The target is the sulfurtransferase complex subunit TusD from Gammaproteobacteria.

Target sequence: MSDHQVVKFSILVTGSPASHQSASTAYQFCCALLEAGHQVSGVFFYLDGVLNASNLVSPATDEVNLPELWSTLALQHQFPLEVCVAASLRRGIVNEQEAEHLALSSYNLKSPFVLSGLGQLAELSANCDRLMQF

Starting minibinder sequence: GPIDPEAYAYADLSLAYRSYTSDNGNRIYFFRERGYLIVVAVDPDNRVVVLVDKDERLTIVVKPYRPQ

All structures and binding effects described here are computed rather than measured, and they may be mistaken.

## Candidate 1: position 20

The edit Y20→Q, on the first strand of the starting binder, lowers predicted affinity. The tyrosine donates a hydrogen bond to E123 on a target helix, whereas the glutamine finds no lasting partner. Glutamine can also donate hydrogen bonds, so its shorter reach or greater flexibility may be the difficulty. Binder N24 picks up a bond to target E123, apparently without making up the loss. The starting design remains the running best.

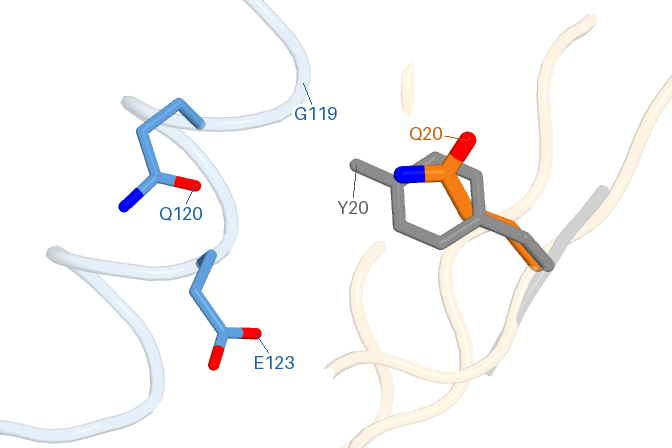
Y20→Q near target G119, Q120 and E123, with the old side chain in gray, the new one in orange and target residues in blue. The close-ups each come from a single predicted structure, whose polar contacts are dashed; some don't hold up in repeat predictions, and the text doesn't count them.

## Candidate 2: position 41

With A41→V on the third strand, the modelled interface deteriorates. The alanine rests against target A122, and the valine reaches E123 as well. Binder I28 and V39 gain contacts too, but the polar network shifts: binder Y20 and S22 let go of target E123, and binder N26 moves its hydrogen bond from target N127 to E123. A branched side chain probably crowds a place where a methyl group suffices. The alanine stays.

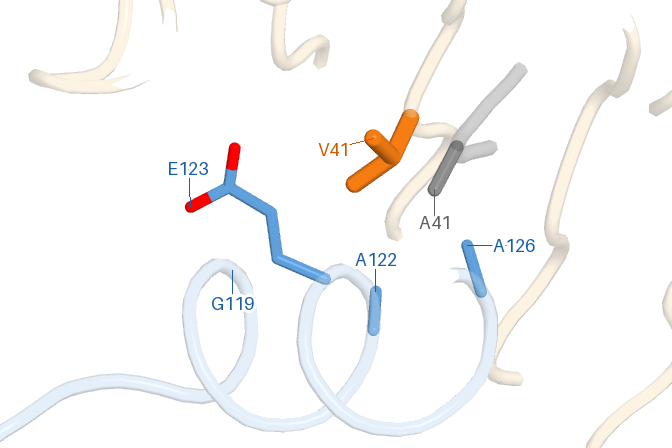
A41→V beside target G119, A122, E123 and A126.

## Candidate 3: position 56

The loop edit E56→R makes predicted affinity fall steeply. The glutamate lies against target L47 and R90 and forms salt bridges with R90 and R91. With arginine in its place, the binder cannot be reliably positioned on the target, so no new contacts can be described. The likely cause is charge reversal, which removes the salt bridges and sets a positive group against a positive patch. E56 is retained.

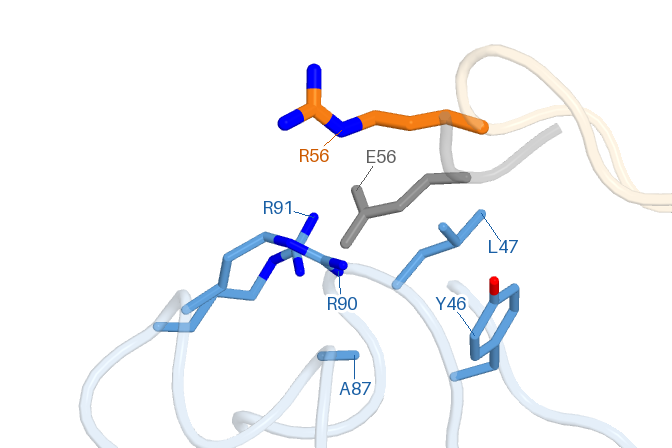
E56→R with target Y46, L47, A87, R90 and R91.

## Candidate 4: position 37

Predicted affinity rises with L37→D on the third strand. The leucine only grazes target L118, and the aspartate has no persistent contact with the target, so the contacts do not explain the gain. One possibility is that a charged group suits a partly exposed site better than a hydrocarbon with little to bury itself against. This candidate becomes the running best.

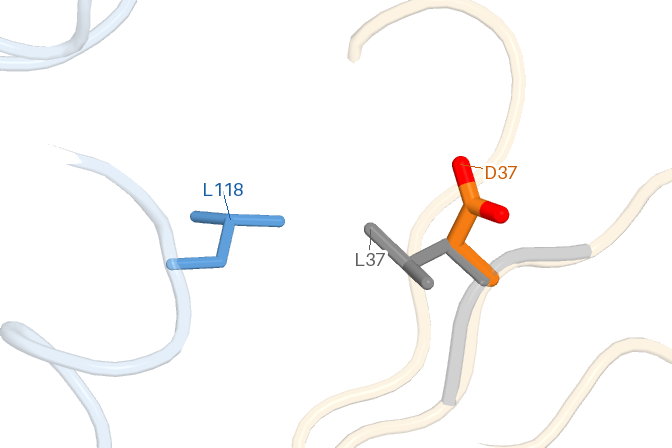
L37→D near target L118.

## Candidate 5: position 62

On the fifth strand, V62→R improves the modelled interface. The valine does not engage the target, but the arginine hydrogen-bonds to the backbone of target S125 and C128 and lies along L131. Arginine suits such a site because its long stem can cover a nonpolar surface while its tip donates to backbone carbonyls. Elsewhere, binder S22 and N26 gain hydrogen bonds to target E123 as binder Y20 loses its own, so the gain need not come from the arginine's contacts. R62 joins D37 in the running best.

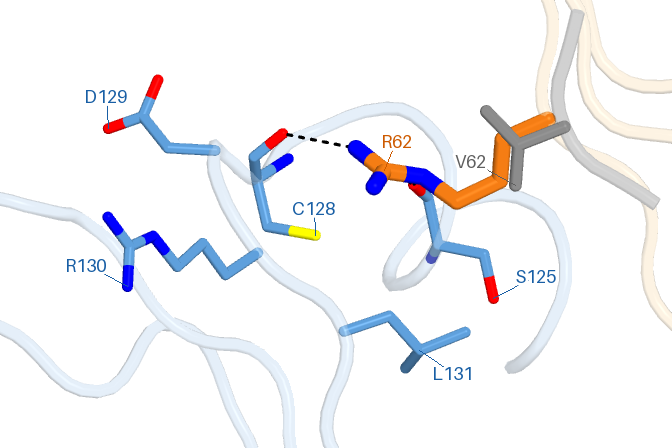
V62→R alongside target S125, C128, D129, R130 and L131.

## Candidate 6: position 57

R57→E, also on the fifth strand, leaves predicted affinity about level. Neither side chain holds a contact with the target, although the binder's neighbouring E56 and L58 both do. Reversing a charge seems to matter little when the side chain has no partner across the interface. The edit is not carried forward.

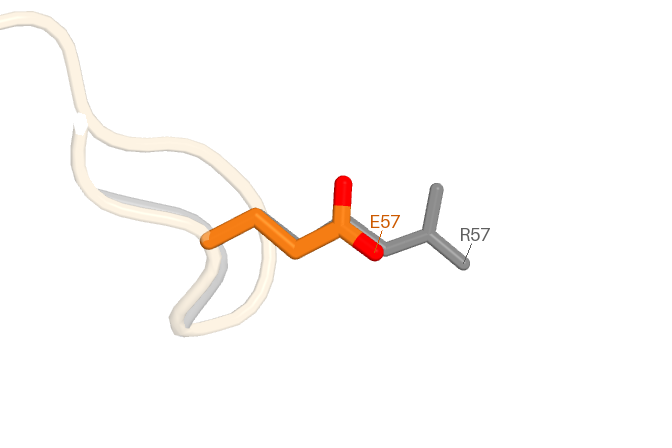
R57→E, with no target residue near enough to be drawn.

## Candidate 7: position 47

The modelled interface is about as good after R47→H on the binder's fourth strand. The arginine donates a hydrogen bond to the backbone of target C128, and the shorter histidine makes no regular contact. That bond appears to be worth little, perhaps because water satisfies an accessible carbonyl nearly as well. The running best keeps R47.

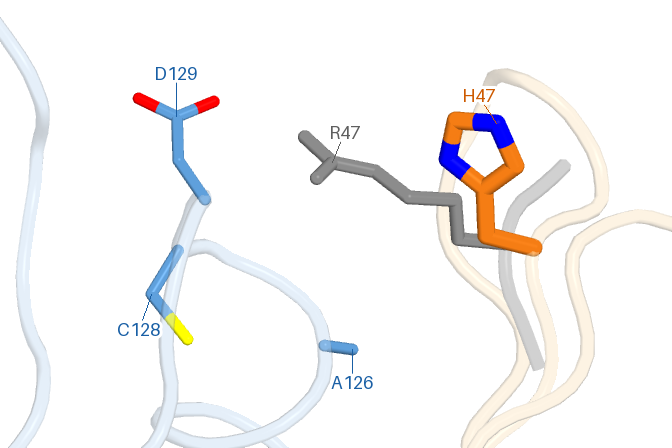
Binder edit R47→H near target A126, C128 and D129.

## Candidate 8: position 53

D53→E lengthens a fourth-strand side chain, and predicted affinity rises. Both acids hydrogen-bond to target Y46 and lean against target L118, so the partners are the same. The extra methylene may let the carboxylate meet the tyrosine hydroxyl at a more comfortable distance or angle. Farther off, binder Y20 regains its bond to target E123 and binder N26 gives one up. The running best now carries D37, E53 and R62.

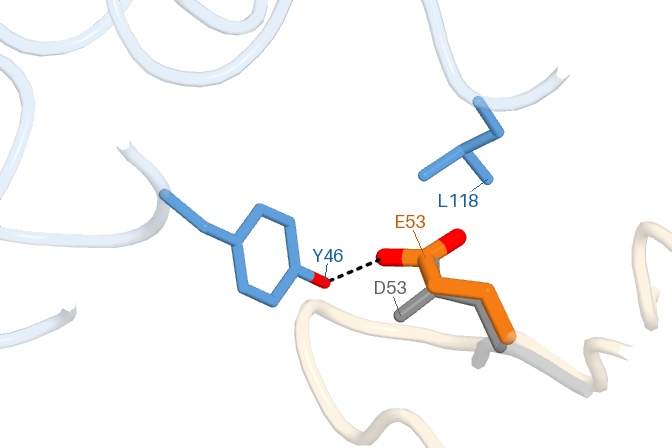
D53→E with target Y46 and L118.

## Candidate 9: position 64

Predicted affinity holds steady with P64→E on the fifth strand. Exchanging proline for glutamate frees the backbone and adds a negative charge, but neither residue settles against the target. The position seems to lie too far outside the binding surface for either property to count, and the proline stays.

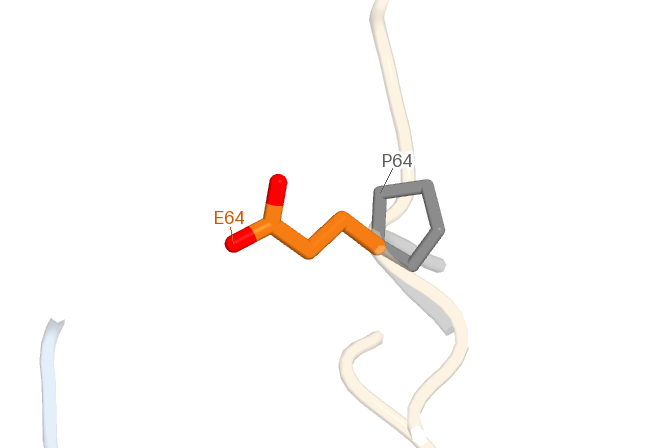
P64→E, with no target residue within drawing range.

## Candidate 10: position 62

R62→S leaves the modelled interface neither better nor worse. The serine gives up the arginine's hydrogen bonds to the backbone of target S125 and C128, along with its contact with L131, and forms nothing in their place. Those interactions therefore look dispensable, at least with binder E53 present. The earlier gain at this position may owe as much to removing valine as to adding arginine, though the contacts do not show why. R62 remains in the running best.

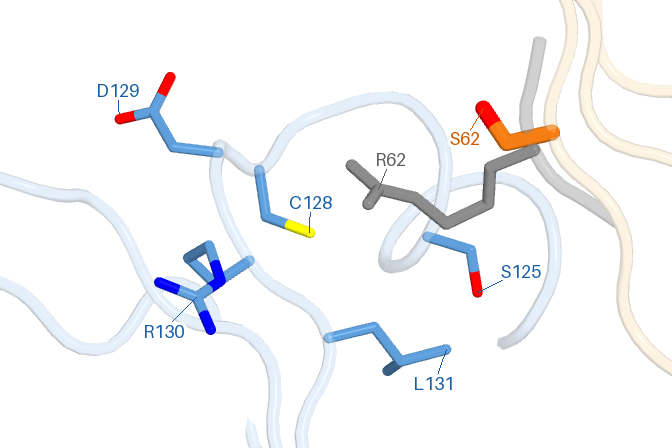
R62→S beside target S125, C128, D129, R130 and L131.

## Candidate 11: position 54

After K54→R on the fourth strand, predicted affinity is essentially unchanged. The edit preserves a long, positively charged side chain, and neither version keeps in touch with the target. Adjacent residues on a strand generally point to opposite faces of the sheet, which may explain why binder position 53 responds to a conservative edit and position 54 does not. The lysine is kept.

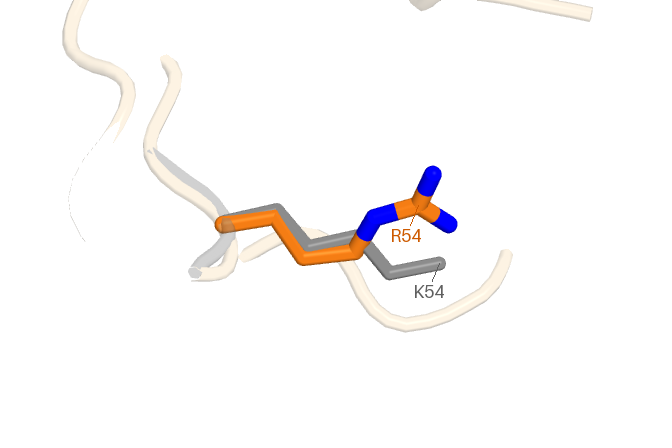
K54→R, with no target residue close enough to appear.

## Candidate 12: position 32

The second-strand edit R32→Y makes no appreciable difference to predicted affinity. Neither the charged side chain nor the aromatic one finds a stable partner on the target. Binder N26 gains a hydrogen bond to target E123, but this bond comes and goes among the candidates without tracking their outcomes. The running best is unaltered.

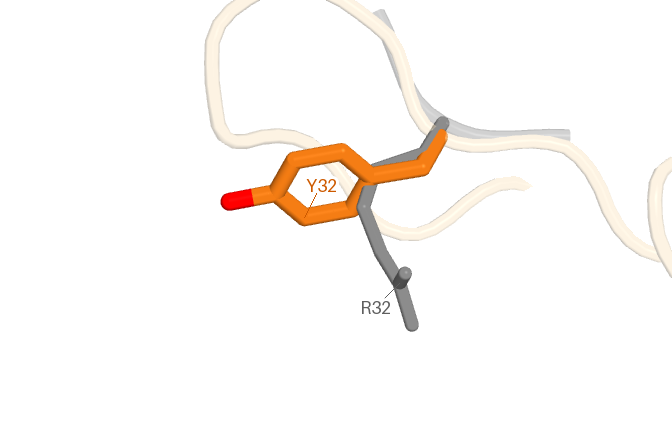
R32→Y, with no target residue nearby to draw.

## Candidate 13: position 28

With I28→F on the second strand, the modelled interface deteriorates severely. The isoleucine sits against target E123, and the phenylalanine spreads over A122 as well. Meanwhile binder A41 loses target A122, binder L51 loses target L118, and binder Y20 no longer bonds to target E123. The ring probably acts as a wedge between the sheet and the helix. As at position 41, a larger residue touches more of the target while disturbing its neighbours. I28 stays.

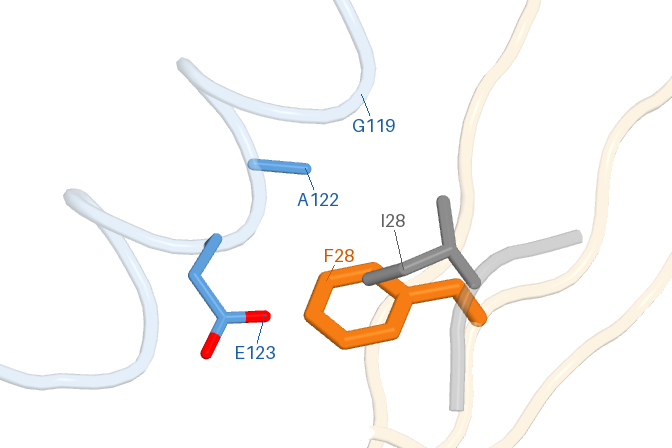
I28→F next to target G119, A122 and E123.

## Candidate 14: position 47

Predicted affinity stays much the same with R47→M. In the running best the arginine only skims target C128 and D129, whereas the methionine makes a nonpolar contact with target A126. Around target E123, binder N24 gains a hydrogen bond, while binder Y20 and I28 lose their contacts. Since arginine, histidine and methionine fare alike, this position appears to demand no particular chemistry. The edit is set aside.

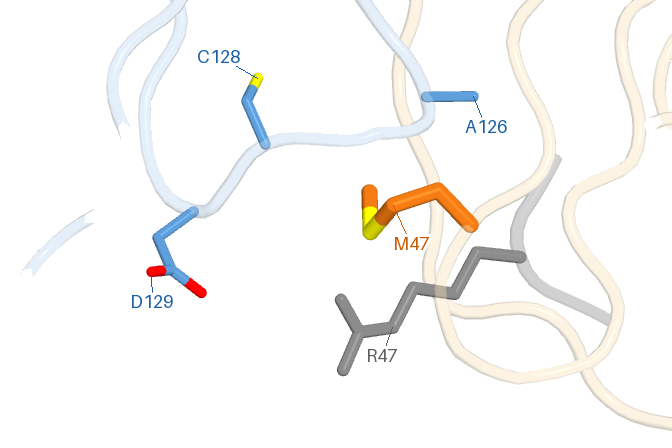
Binder edit R47→M with target A126, C128 and D129.

## Candidate 15: position 53

E53→L brings a large fall in predicted affinity. The leucine still meets target L118 but cannot hydrogen-bond to target Y46. Binder F30 also loses target G119, and binder V39 loses target L118. Both acids tried here make the bond to the tyrosine, which suggests that its hydroxyl needs a polar partner and that this pairing helps seat the nearby hydrophobic residues. E53 is retained.

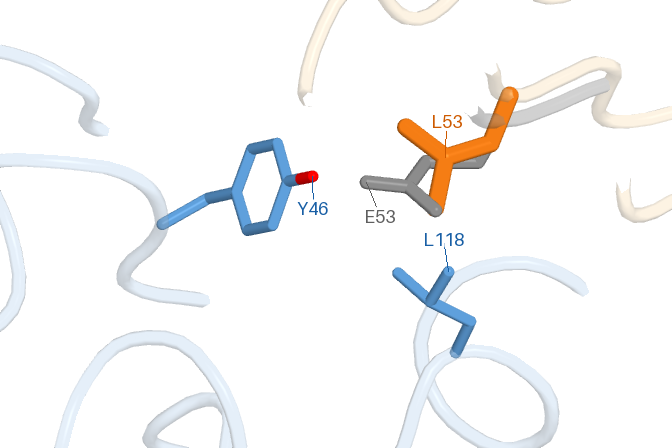
E53→L beside target Y46 and L118.

## Candidate 16: position 62

With R62→W, the modelled interface holds its ground. The tryptophan keeps a hydrogen bond to the backbone of target S125 and rests against S125 and L131, but it lacks the arginine's bond to C128. Binder S22 and N26 lose bonds to target E123 and N127 respectively, and binder I60 parts from target L131. The broad ring may offset these losses, although the serine result suggests that the position is simply tolerant. The arginine stays.

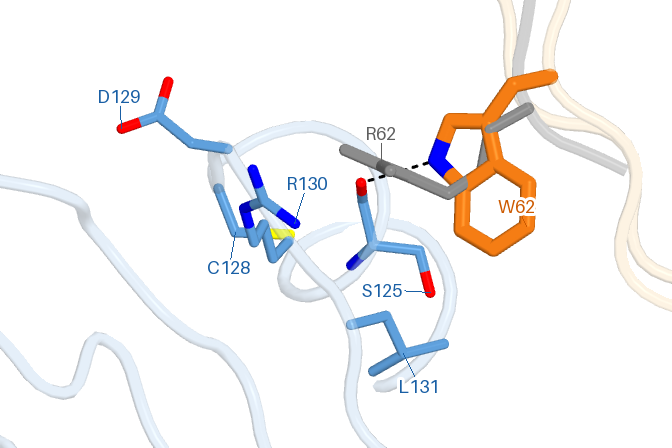
R62→W near target S125, C128, D129, R130 and L131.

## Candidate 17: position 43

The third-strand edit D43→T raises predicted affinity. The aspartate brushes target A126 and N127, and the threonine brushes only A126, so their own contacts explain little. Around them, binder N24 and N26 gain hydrogen bonds to target E123, and binder R47 gains one to the backbone of target A126. Binder Y20 and I28 lose their contacts with target E123. Removing a negative charge near an acidic stretch of the target may help the neighbouring donors settle. The edit enters the running best.

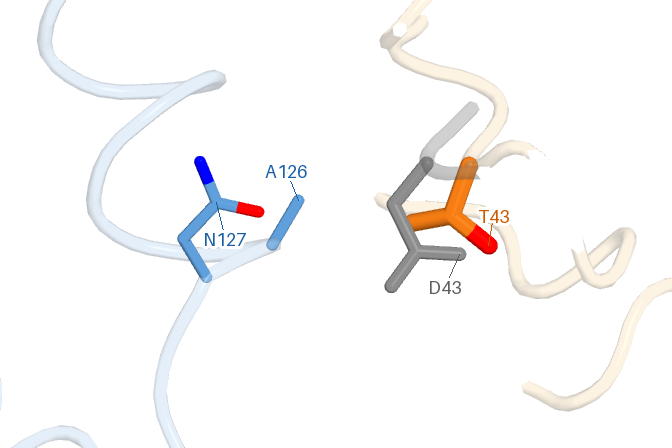
D43→T alongside target A126 and N127.

## What the predictions favor

The best design overall is candidate 17, which combines L37→D, D43→T, D53→E and V62→R. Its predicted affinity is far above that of the starting design, and its interface is modelled with confidence.

Final minibinder sequence: GPIDPEAYAYADLSLAYRSYTSDNGNRIYFFRERGYDIVVAVTPDNRVVVLVEKDERLTIVRKPYRPQ

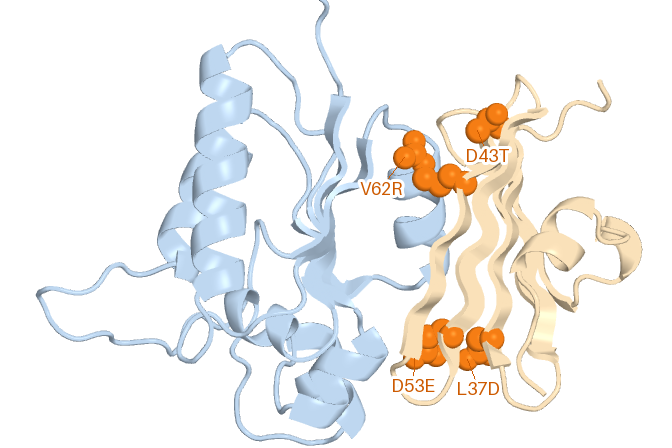
The whole final complex, with the target in pale blue, the binder in pale orange and the side chains that differ from the start as orange spheres.

The predictions favor a binder that lays a close-fitting sheet against the target helix running from L118 to A126. Binder F30, V39, A41, V49 and L51 supply the nonpolar surface, and L58 and I60 extend it to target Y46 and L131. Of these binder residues only A41 is varied, so the roles of the others rest on modelled contacts alone. Where sheet and helix come close, alanine is preferred to valine at binder position 41, and isoleucine is strongly preferred to phenylalanine at 28.

Acidic side chains appear to anchor this surface. Binder position 53 needs a hydrogen-bond partner for target Y46, with glutamate predicted to serve better than aspartate, and position 56 favors glutamate opposite target R90 and R91. Target E123 and N127 take hydrogen bonds from a shifting group of binder residues, in the final design S22, N24 and N26. Tyrosine is preferred to glutamine at binder position 20, even though its bond does not persist in every improved design.

At the binder's margins, the predictions favor aspartate over leucine at 37, threonine over aspartate at 43 and arginine over valine at 62, where serine and tryptophan do about as well as arginine. Positions 32, 47, 54, 57 and 64 are indifferent to the edits tried. The changes to avoid are added bulk at 28 or 41, a nonpolar side chain at 53, and a positive charge at 56 facing the target's arginines.